# Side-chain changes at an antibody interface with fungal CipC

The antibody Fv covers two neighboring patches of the fungal CipC protein: a helical face that mixes aliphatic and charged side chains, and a tryptophan-bearing loop that runs into another helix. All structures and binding effects here are computed, and none is measured experimentally.

Target sequence: MSHVSQESHDQVFGTEAHQHKAKWSHELIGGAAAFEAMKAYEDHQAKNGKPDDHALAKEIFAGLAGAAIDRLVETKGLDAIEAAKAKHHAKKQTDSIYNEKFA

Starting design: VH: EVKLQESGPGLVAPSQSLSITCTVSGFSLTSAHVNWVRQPPGKGLEWLGMILLSGGTDYNSALKSRLSISKDNSKSQVFLKMNSLQTDDTARYYCARRGVGESDYGTDYWGQGTSVTVSS VL: DIELTQSPASLAVSLGQRATISCRASKSVTFGFYSFLFWYQQKPGQPPKLLIYLGSNRASGVPDRFWGSGSGTDFTLNIHPVEEEDAATYYCQHDLDDPSTFGAGTKLEIK

Backbone model:
């Protein structure tokens, strides 16, 4: 969870992302996407209640992070294979967050 | 023609630091990642870490506390620094290009490696 | 860490025959549409040479008698027909999780 933070999110997705001194990495992108997904998943669970199927809920949560990373592919030219690596890192984080906060 | 060449100290005393320079040509350090891999004599390969084209780094977590990778894009150089060497750090140290595209994904060009012996 | 187990540790194959080398991962190295599994050839006194990337793609300049297959946790490298110059040690590597790891190697000899 070292990269699941508002700070990481600002570095990758914020208005100052192009000016940030910290270097892009798969872990940073994954953590930033997991942070965004965490915020969106809070809304999802608030609207839909706690899930019966934790495996499906983890897939929904990971999917939110994947969608954020897909925007970098579309808008910042992130290579698709590199994006898949970042999504792998993001899923590890969303699974961990799910077990701690939403299970 | 893509080339990488390592330059290191050869012999290092225990507890001292290792510095290796990887000089590259035939590609820009802003277009590919660079891996560091070592191989103890007669043994297999161990991944040490990677510097990404962006300048971000990933480290083998077992070595992270004493390992630093950096680069100078304008000089086409990548640097490995490792502190607190022990005799089991004796190995041949390689730098290698890691391509990022669908047609060149992988660690496709390797230097010759430089031999480092840690001995009193 | 994802551990890669190669088998056999060594094999001897006659010229013109098939060599098959196995790499088994302790966890899947496939994520999405990609298997982050790589094969290398290393001859004595030389750096490793990339043969196969992303499970089954031949690297530039690699003859088509080398091919990789598999997904998830089970991968193979095939060499057919085996030639004299194929005597080497072969390594698999995954690059999905940190740390990236290599298998222990498989030594191929020509009998």
């Amino acid at each position: 969870m070292s990269h699941v933070s508002q700070e990481s999110h600002d570095q990758v997705f914020g208005t100052e992302a192009h000016q940030h001194k910290a270097k892009w990495s798969h872990e940073l992108i994954g953590g930033a996407a997991a942070f965004e997904a965490m915020k969106a998943y809070e809304d999802h669970q608030a609207k839909n209640g706690k899930p019966d199927d934790h495996a499906l809920a983890k897939e929904i949560f990971a999917g939110l992070a994947g969608a954020a990373i897909d925007r970098l592919v579309e808008t910042k030219g992130l290579d698709a294979i590199e994006a898949a690596k970042a999504k792998h890192h993001a899923k590890k984080q969303t699974d961990s967050i799910y077990n701690e906060k939403f299970a | 023609e893509v080339k990488l060449q390592e330059s290191g100290p050869g012999l290092v005393a225990p507890s001292q630091s290792l510095s290796i320079t990887c000089t590259v040509s035939g590609f820009s350090l802003t277009s590919a990642h660079v891996n560091w891999v070592r191989q103890p004599p007669g043994k297999g390969l161990e991944w040490l870490g990677m510097i990404l084209l962006s300048g971000g780094t990933d480290y083998n977590s077992a070595l992270k506390s004493r390992l630093s990778i950096s680069k100078d894009n304008s000089k086409s150089q990548v640097f490995l620094k490792m502190n607190s060497l022990q005799t089991d750090d004796t190995a041949r140290y390689y730098c290698a290009r890691r391509g990022v595209g669908e047609s060149d994904y992988g660690t496709d060009y390797w230097g010759q490696g430089t031999s480092v012996t840690v001995s009193s | 860490d994802i551990e890669l187990t190669q088998s056999p540790a060594s094999l001897a194959v006659s010229l013109g025959q098939r060599a098959t080398i196995s790499c088994r991962a302790s966890k899947s190295v496939t994520f999405g549409f990609y298997s982050f599994l790589f094969w290398y050839q290393q001859k004595p006194g030389q750096p490793p040479k990339l043969l196969i990337y992303l499970g089954s793609n031949r690297a530039s300049g690699v003859p088509d008698r080398f091919w990789g297959s598999g997904s998830g946790t089970d991968f193979t490298l095939n060499i057919h027909p085996v030639e004299e110059e194929d005597a080497a040690t072969y390594y698999c590597q995954h690059d999905l999780d940190d740390p990236s790891t290599f298998g222990a190697g498989t030594k191929l000899e020509i009998k």

Residues are numbered sequentially along each chain. Binder residues are marked VH or VL, and the residues they contact belong to CipC, whose helical face spans Ile81 to Lys92 and whose loop patch surrounds Trp24. Each variant is made from and compared with the reference, the best design so far, which is initially the starting design.

## 1. VH Tyr105 to Asn and VL Asp98 to Gln

With VH Tyr105 changed to Asn and VL Asp98 to Gln, computed binding goes up. VL Asp98 sits near the like-charged Glu27, whereas the neutral Gln packs against it. VH Asn105 keeps the tyrosine's contact with Ile81 but not its hydrogen bond to Glu82, and the salt bridge from VH Arg98 to Glu82 also disappears. Relief of repulsion may outweigh these losses, although neither change is isolated. Both carry forward into the new reference.

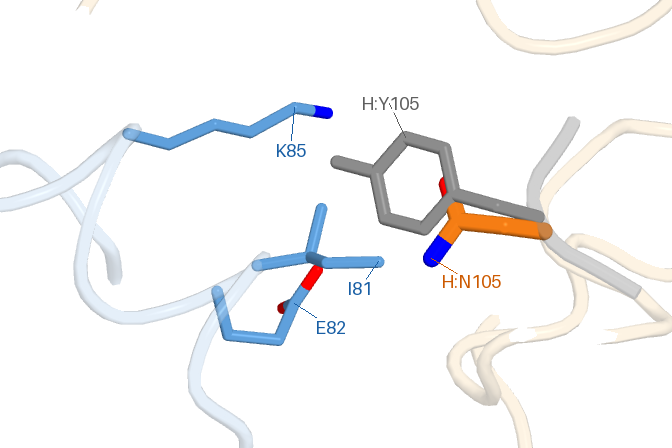
VH Tyr105 to Asn, with the old side chain in gray, the new one in orange, and target Ile81, Glu82 and Lys85 in blue. Dashes in these pictures mark polar contacts in a single prediction; a bond that most other predictions lack is treated as absent in the text.

## 2. VH Leu52 to Tyr

Changing VH Leu52 to Tyr makes computed binding go up. Leucine touches only Ser25, while tyrosine lies across Trp24, Ser25 and His26 and hydrogen bonds to the backbone and side chain of His26. Nearby, VH His33 and VH Leu53 gain contact with Trp24, and VH Ser54 with Lys23. A broad ring with a polar tip appears to seat this part of VH against the target loop. This variant becomes the reference.

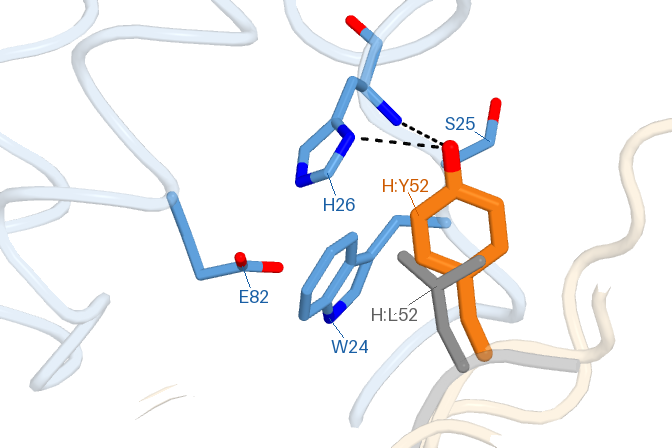
VH Leu52 to Tyr, with target Trp24, Ser25, His26 and Glu82.

## 3. VH Leu53 to Ile and VL Leu96 to Val

This variant combines VH Leu53 to Ile with VL Leu96 to Val, and computed binding goes down sharply. In the reference, these leucines rest on Trp24 and His88, respectively. Both replacements branch closer to the backbone and may fit less well, but the variant cannot be placed reliably, so its contacts are unknown. Neither change is kept.

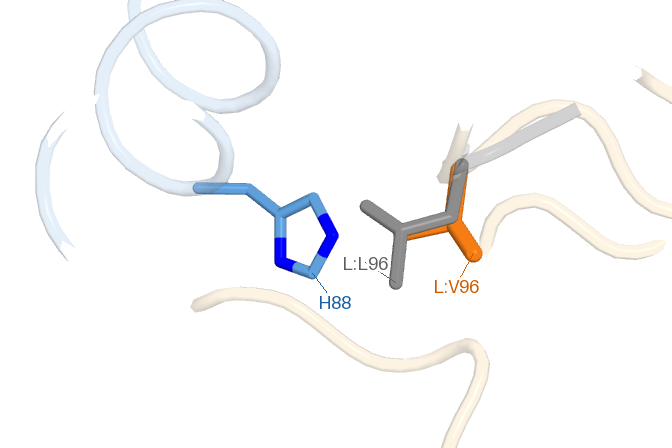
VL Leu96 to Val beside target His88, overlaid on the reference pose.

## 4. VL Leu96 to Phe

When VL Leu96 alone changes to Phe, computed binding goes down steeply. The leucine packs against His88, where a rigid ring might be harder to accommodate. No dependable model of the complex emerges to test that idea, and the reference keeps leucine.

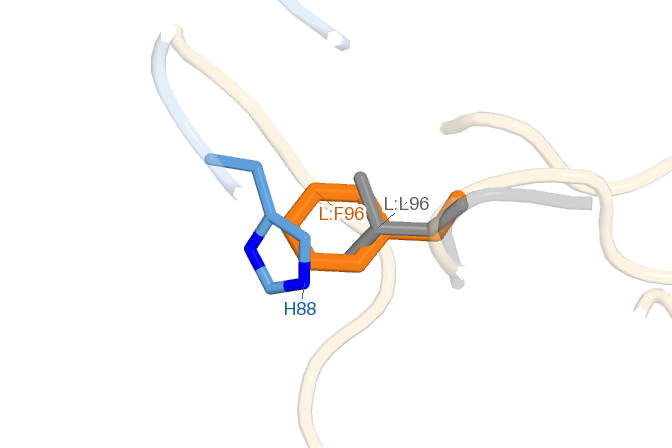
VL Leu96 to Phe near target His88, superimposed on the reference pose.

## 5. VH Asn105 to Met

The change of VH Asn105 to Met sends computed binding far down. Both side chains contact Ile81. Elsewhere, VH His33 stops packing against Glu82 and VL Phe31 gains Ala84. The longer, nonpolar side chain may disturb the fit around Glu82, but these modest differences do not explain so large a drop. Asparagine stays.

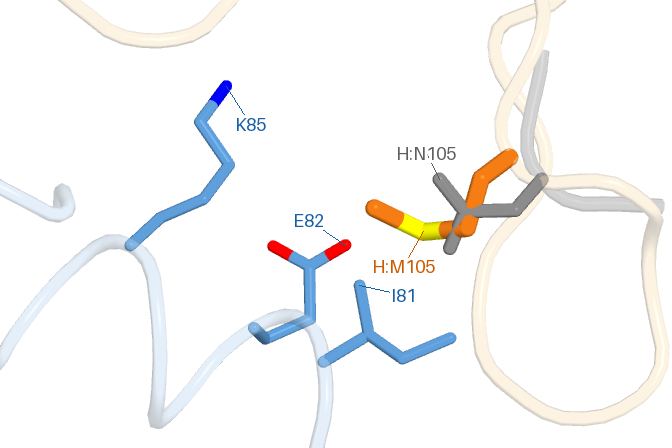
VH Asn105 to Met, with target Ile81, Glu82 and Lys85.

## 6. VL Phe36 to Trp and VL Leu54 to Phe

Pairing VL Phe36 to Trp with VL Leu54 to Phe brings computed binding down substantially. VL Trp36 keeps Ile81 but exchanges Lys85 for Ala84, while VL position 54 only grazes Ile81 before and after. The binder shifts: VH His33 and VH Tyr52 lose Trp24, and VH Tyr52 loses its hydrogen bond to the His26 backbone. Added bulk at the helix plausibly pulls VH off the loop. The reference stands.

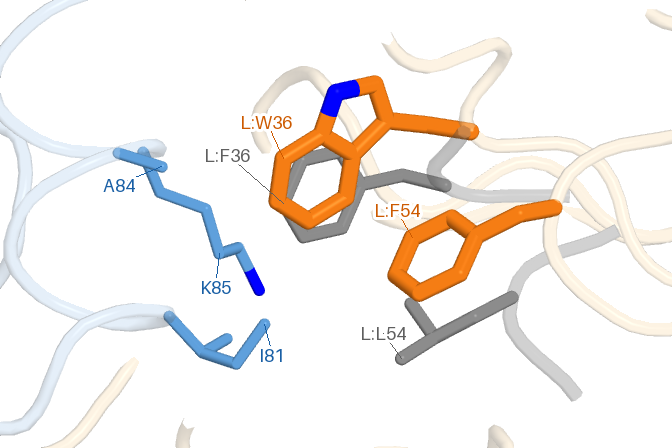
VL Phe36 to Trp and VL Leu54 to Phe, with target Ile81, Ala84 and Lys85.

## 7. VL Leu96 to Ile

With VL Leu96 changed to Ile, computed binding stays about the same. Isoleucine packs against His88 as leucine does, suggesting that this site accepts an aliphatic side chain of the same size despite different branching. The reference retains leucine.

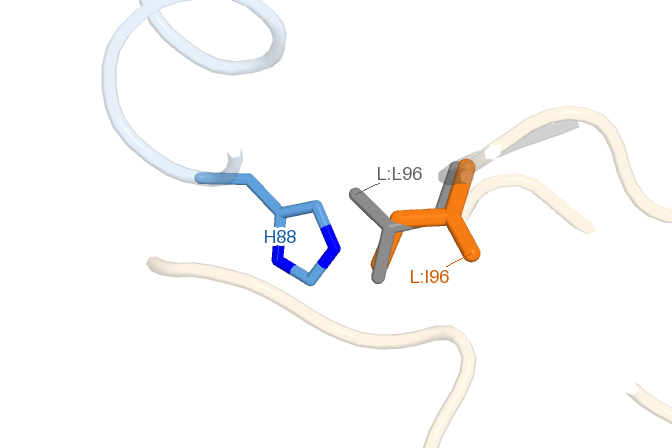
VL Leu96 to Ile beside target His88.

## 8. VH Tyr52 to Asp and VL Phe36 to Met

Here VH Tyr52 changes to Asp and VL Phe36 to Met, and computed binding goes down by a wide margin. The variant gives up the rings that cover Trp24 through His26 on one patch and Ile81 and Lys85 on the other. Aspartate is probably too short to reproduce the tyrosine's contacts, but the binder's placement is uncertain and the effects cannot be separated. Both changes are dropped.

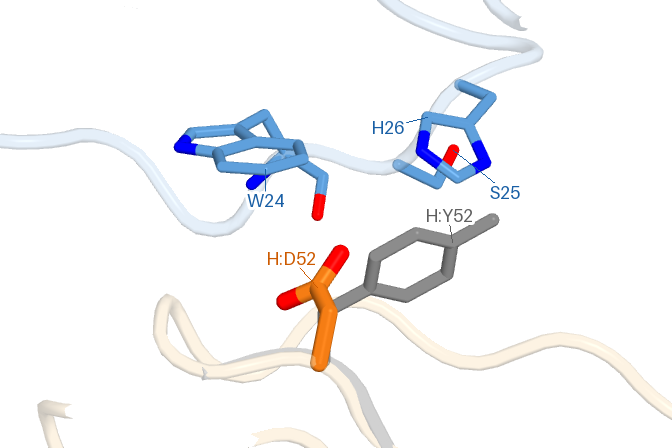
VH Tyr52 to Asp on the reference pose, with target Trp24, Ser25 and His26.

## 9. VH Val100 to Asn and VL Phe36 to Trp

For VH Val100 to Asn together with VL Phe36 to Trp, computed binding goes down strongly. Valine packs against Glu82, whereas asparagine merely brushes Asp79 and Ile81. The tryptophan again trades Lys85 for Ala84, and VH His33 loses Trp24. Looser packing on both patches may account for the result, and neither change carries forward.

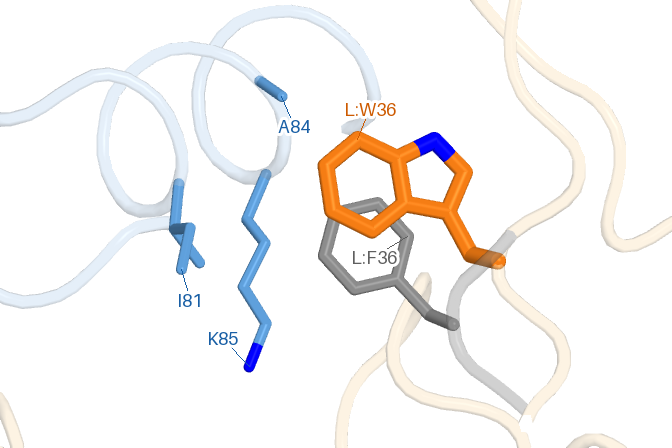
VL Phe36 to Trp, with target Ile81, Ala84 and Lys85.

## 10. VL Phe36 to Lys and VL Gln98 to Asp

Changing VL Phe36 to Lys and VL Gln98 back to Asp drives computed binding far down. In the reference, the phenylalanine covers Ile81 and Lys85, and the glutamine now only skims His89. Lysine could repel Lys85 and aspartate could again repel Glu27, although no trustworthy arrangement of the complex supports either inference. The reference is unchanged.

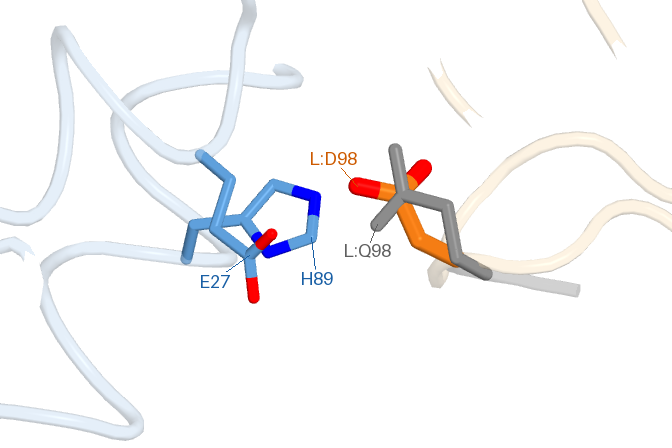
VL Gln98 to Asp, overlaid on the reference pose with target Glu27 and His89.

## 11. VH Gly56 to Leu

After the change of VH Gly56 to Leu, computed binding goes down sharply. Glycine makes only glancing contact with Lys23 and Trp24. Leucine reaches Ser25, but VH His33, VH Tyr52 and VH Leu53 all lose their packing against Trp24. The new side chain seems to act as a wedge, costing more contact than it adds. Glycine is retained.

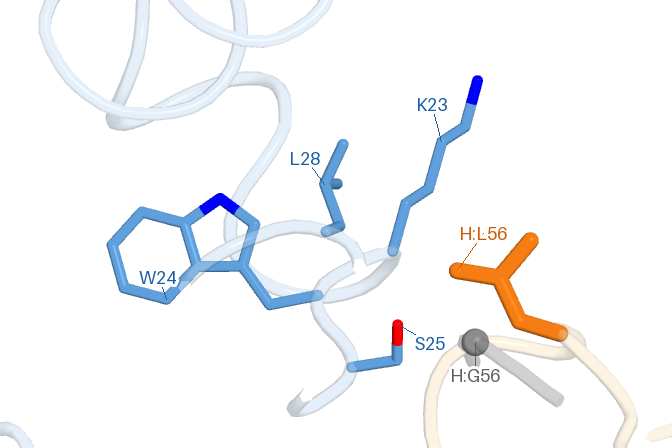
VH Gly56 to Leu, with target Lys23, Trp24, Ser25 and Leu28.

## 12. VH Val100 to Thr and VL Phe36 to Lys

This variant carries VH Val100 to Thr and VL Phe36 to Lys, and its computed binding goes down greatly. Both changes add polarity where the reference has nonpolar side chains, with valine against Glu82 and phenylalanine against Ile81 and Lys85. The new contacts cannot be assigned with confidence. Lysine is again a plausible cause, but it is not tested alone. Neither change is adopted.

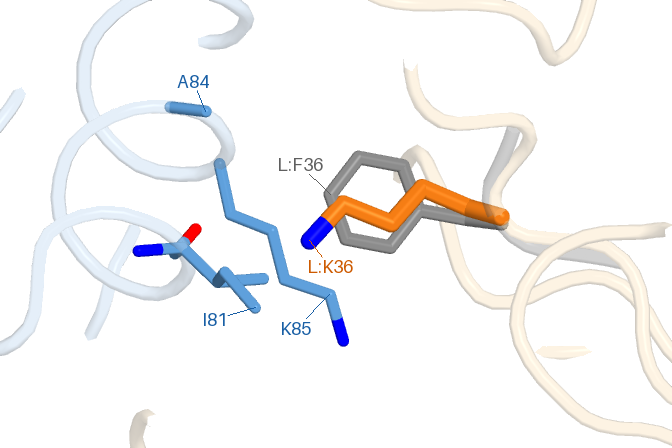
VL Phe36 to Lys on the reference pose, with target Ile81, Ala84 and Lys85.

## 13. VH His33 to Asn

On changing VH His33 to Asn, computed binding goes down steeply. Histidine links the two patches, packing against Trp24 and Glu82 and hydrogen bonding to the latter. Asparagine can also form hydrogen bonds, but may lack the reach and ring surface for this role. The variant's binding geometry is unresolved, and histidine stays.

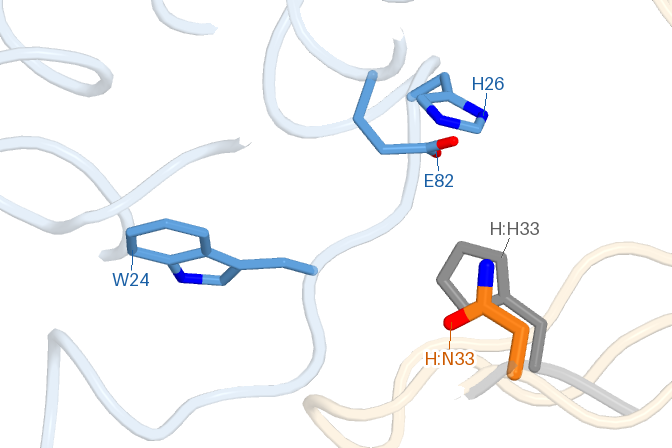
VH His33 to Asn, superimposed on the reference pose with target Trp24, His26 and Glu82.

## 14. VL Phe36 to Trp and VL Leu96 to Phe

When VL Phe36 to Trp accompanies VL Leu96 to Phe, computed binding goes down by a large amount. This time the tryptophan contacts Ala84 and Lys85 and leaves Ile81. VL Phe96 still packs against His88 and adds a hydrogen bond to it through its own backbone. That bond apparently cannot offset a poorer fit of the larger side chains. The reference remains in place.

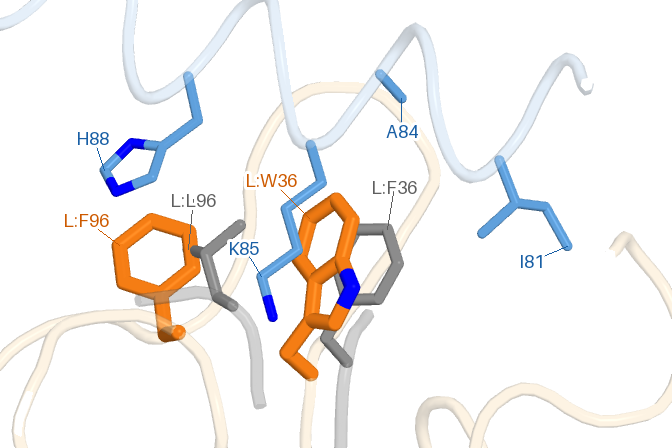
VL Phe36 to Trp and VL Leu96 to Phe, with target Ile81, Ala84, Lys85 and His88.

## 15. VH Arg98 to Asp and VL Tyr34 to Leu

Combining VH Arg98 to Asp with VL Tyr34 to Leu takes computed binding far down. The arginine lies near Lys85, so reversing its charge could in principle remove a repulsion. Any benefit may be outweighed by losing the tyrosine ring from Ile81 and Ala84, or the arginine may itself be needed. Without a reliable model the cause remains open, and both changes are discarded.

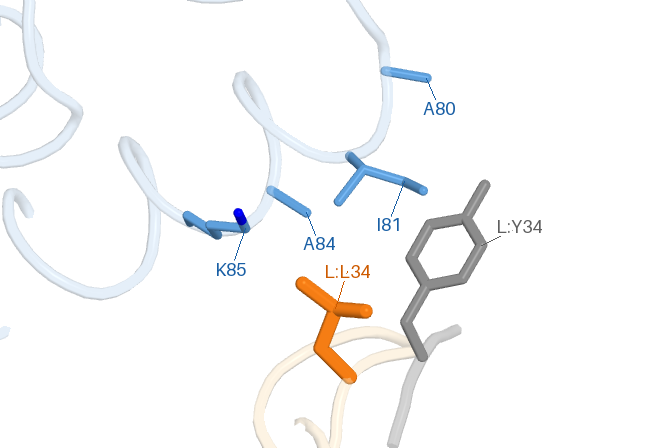
VL Tyr34 to Leu on the reference pose, with target Ala80, Ile81, Ala84 and Lys85.

## 16. VL Leu54 to Phe

With VL Leu54 to Phe as the only change, computed binding goes down heavily. The ring packs against Ile81, which leucine scarcely reaches. However, VH His33 and VH Leu53 lose Trp24, and VH Tyr52 loses its hydrogen bond to the His26 backbone. As in variant 6, extra bulk on the VL side appears to unseat VH. The change is not kept.

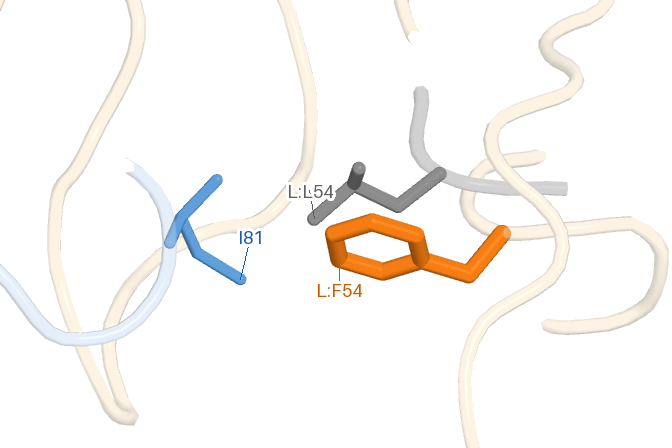
VL Leu54 to Phe beside target Ile81.

## The final design and what the predictions favor

The best design is variant 2, which carries VH Leu52 to Tyr, VH Tyr105 to Asn and VL Asp98 to Gln. Its computed binding is far above that of the starting design, and its interface is predicted with confidence.

Final design: VH: EVKLQESGPGLVAPSQSLSITCTVSGFSLTSAHVNWVRQPPGKGLEWLGMIYLSGGTDYNSALKSRLSISKDNSKSQVFLKMNSLQTDDTARYYCARRGVGESDNGTDYWGQGTSVTVSS VL: DIELTQSPASLAVSLGQRATISCRASKSVTFGFYSFLFWYQQKPGQPPKLLIYLGSNRASGVPDRFWGSGSGTDFTLNIHPVEEEDAATYYCQHDLDQPSTFGAGTKLEIK

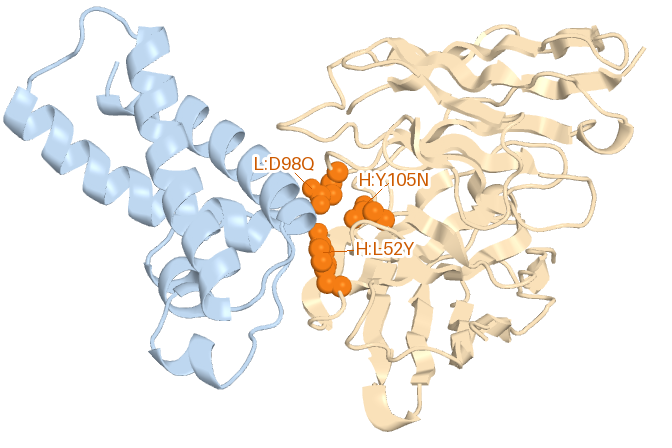
The whole final complex, with CipC in pale blue, the binder in pale orange and side chains that differ from the start as orange spheres.

The predictions favor a binder that holds both patches at once. At the loop, the clearest preference is for tyrosine at VH 52, which combines ring packing with hydrogen bonds to His26. Histidine at VH 33 bridges Trp24 and Glu82, VH Leu53 and VH Ser54 add contact with Trp24, and glycine at VH 56 appears to leave room for a close approach.

Along the helix, the favored design places aromatic VL Tyr34 and VL Phe36 over Ile81, VL Phe31 against Lys87 and His88, and VH Val100 against Glu82. Leucine or isoleucine suits VL 96, and asparagine is preferred to methionine at VH 105. Acidic VL Asp95 and VL Asp97, neither of which is varied, pair with Lys85 and Lys92. A neutral residue at VL 98 seems preferable near Glu27, although that evidence comes only from paired changes.

The predictions disfavor extra bulk at VH 56, VL 54 and VL 96, and every variant that replaces VL Phe36 fares poorly, though always alongside another change. A new local contact does not raise computed binding in these variants when it comes with lost packing around Trp24.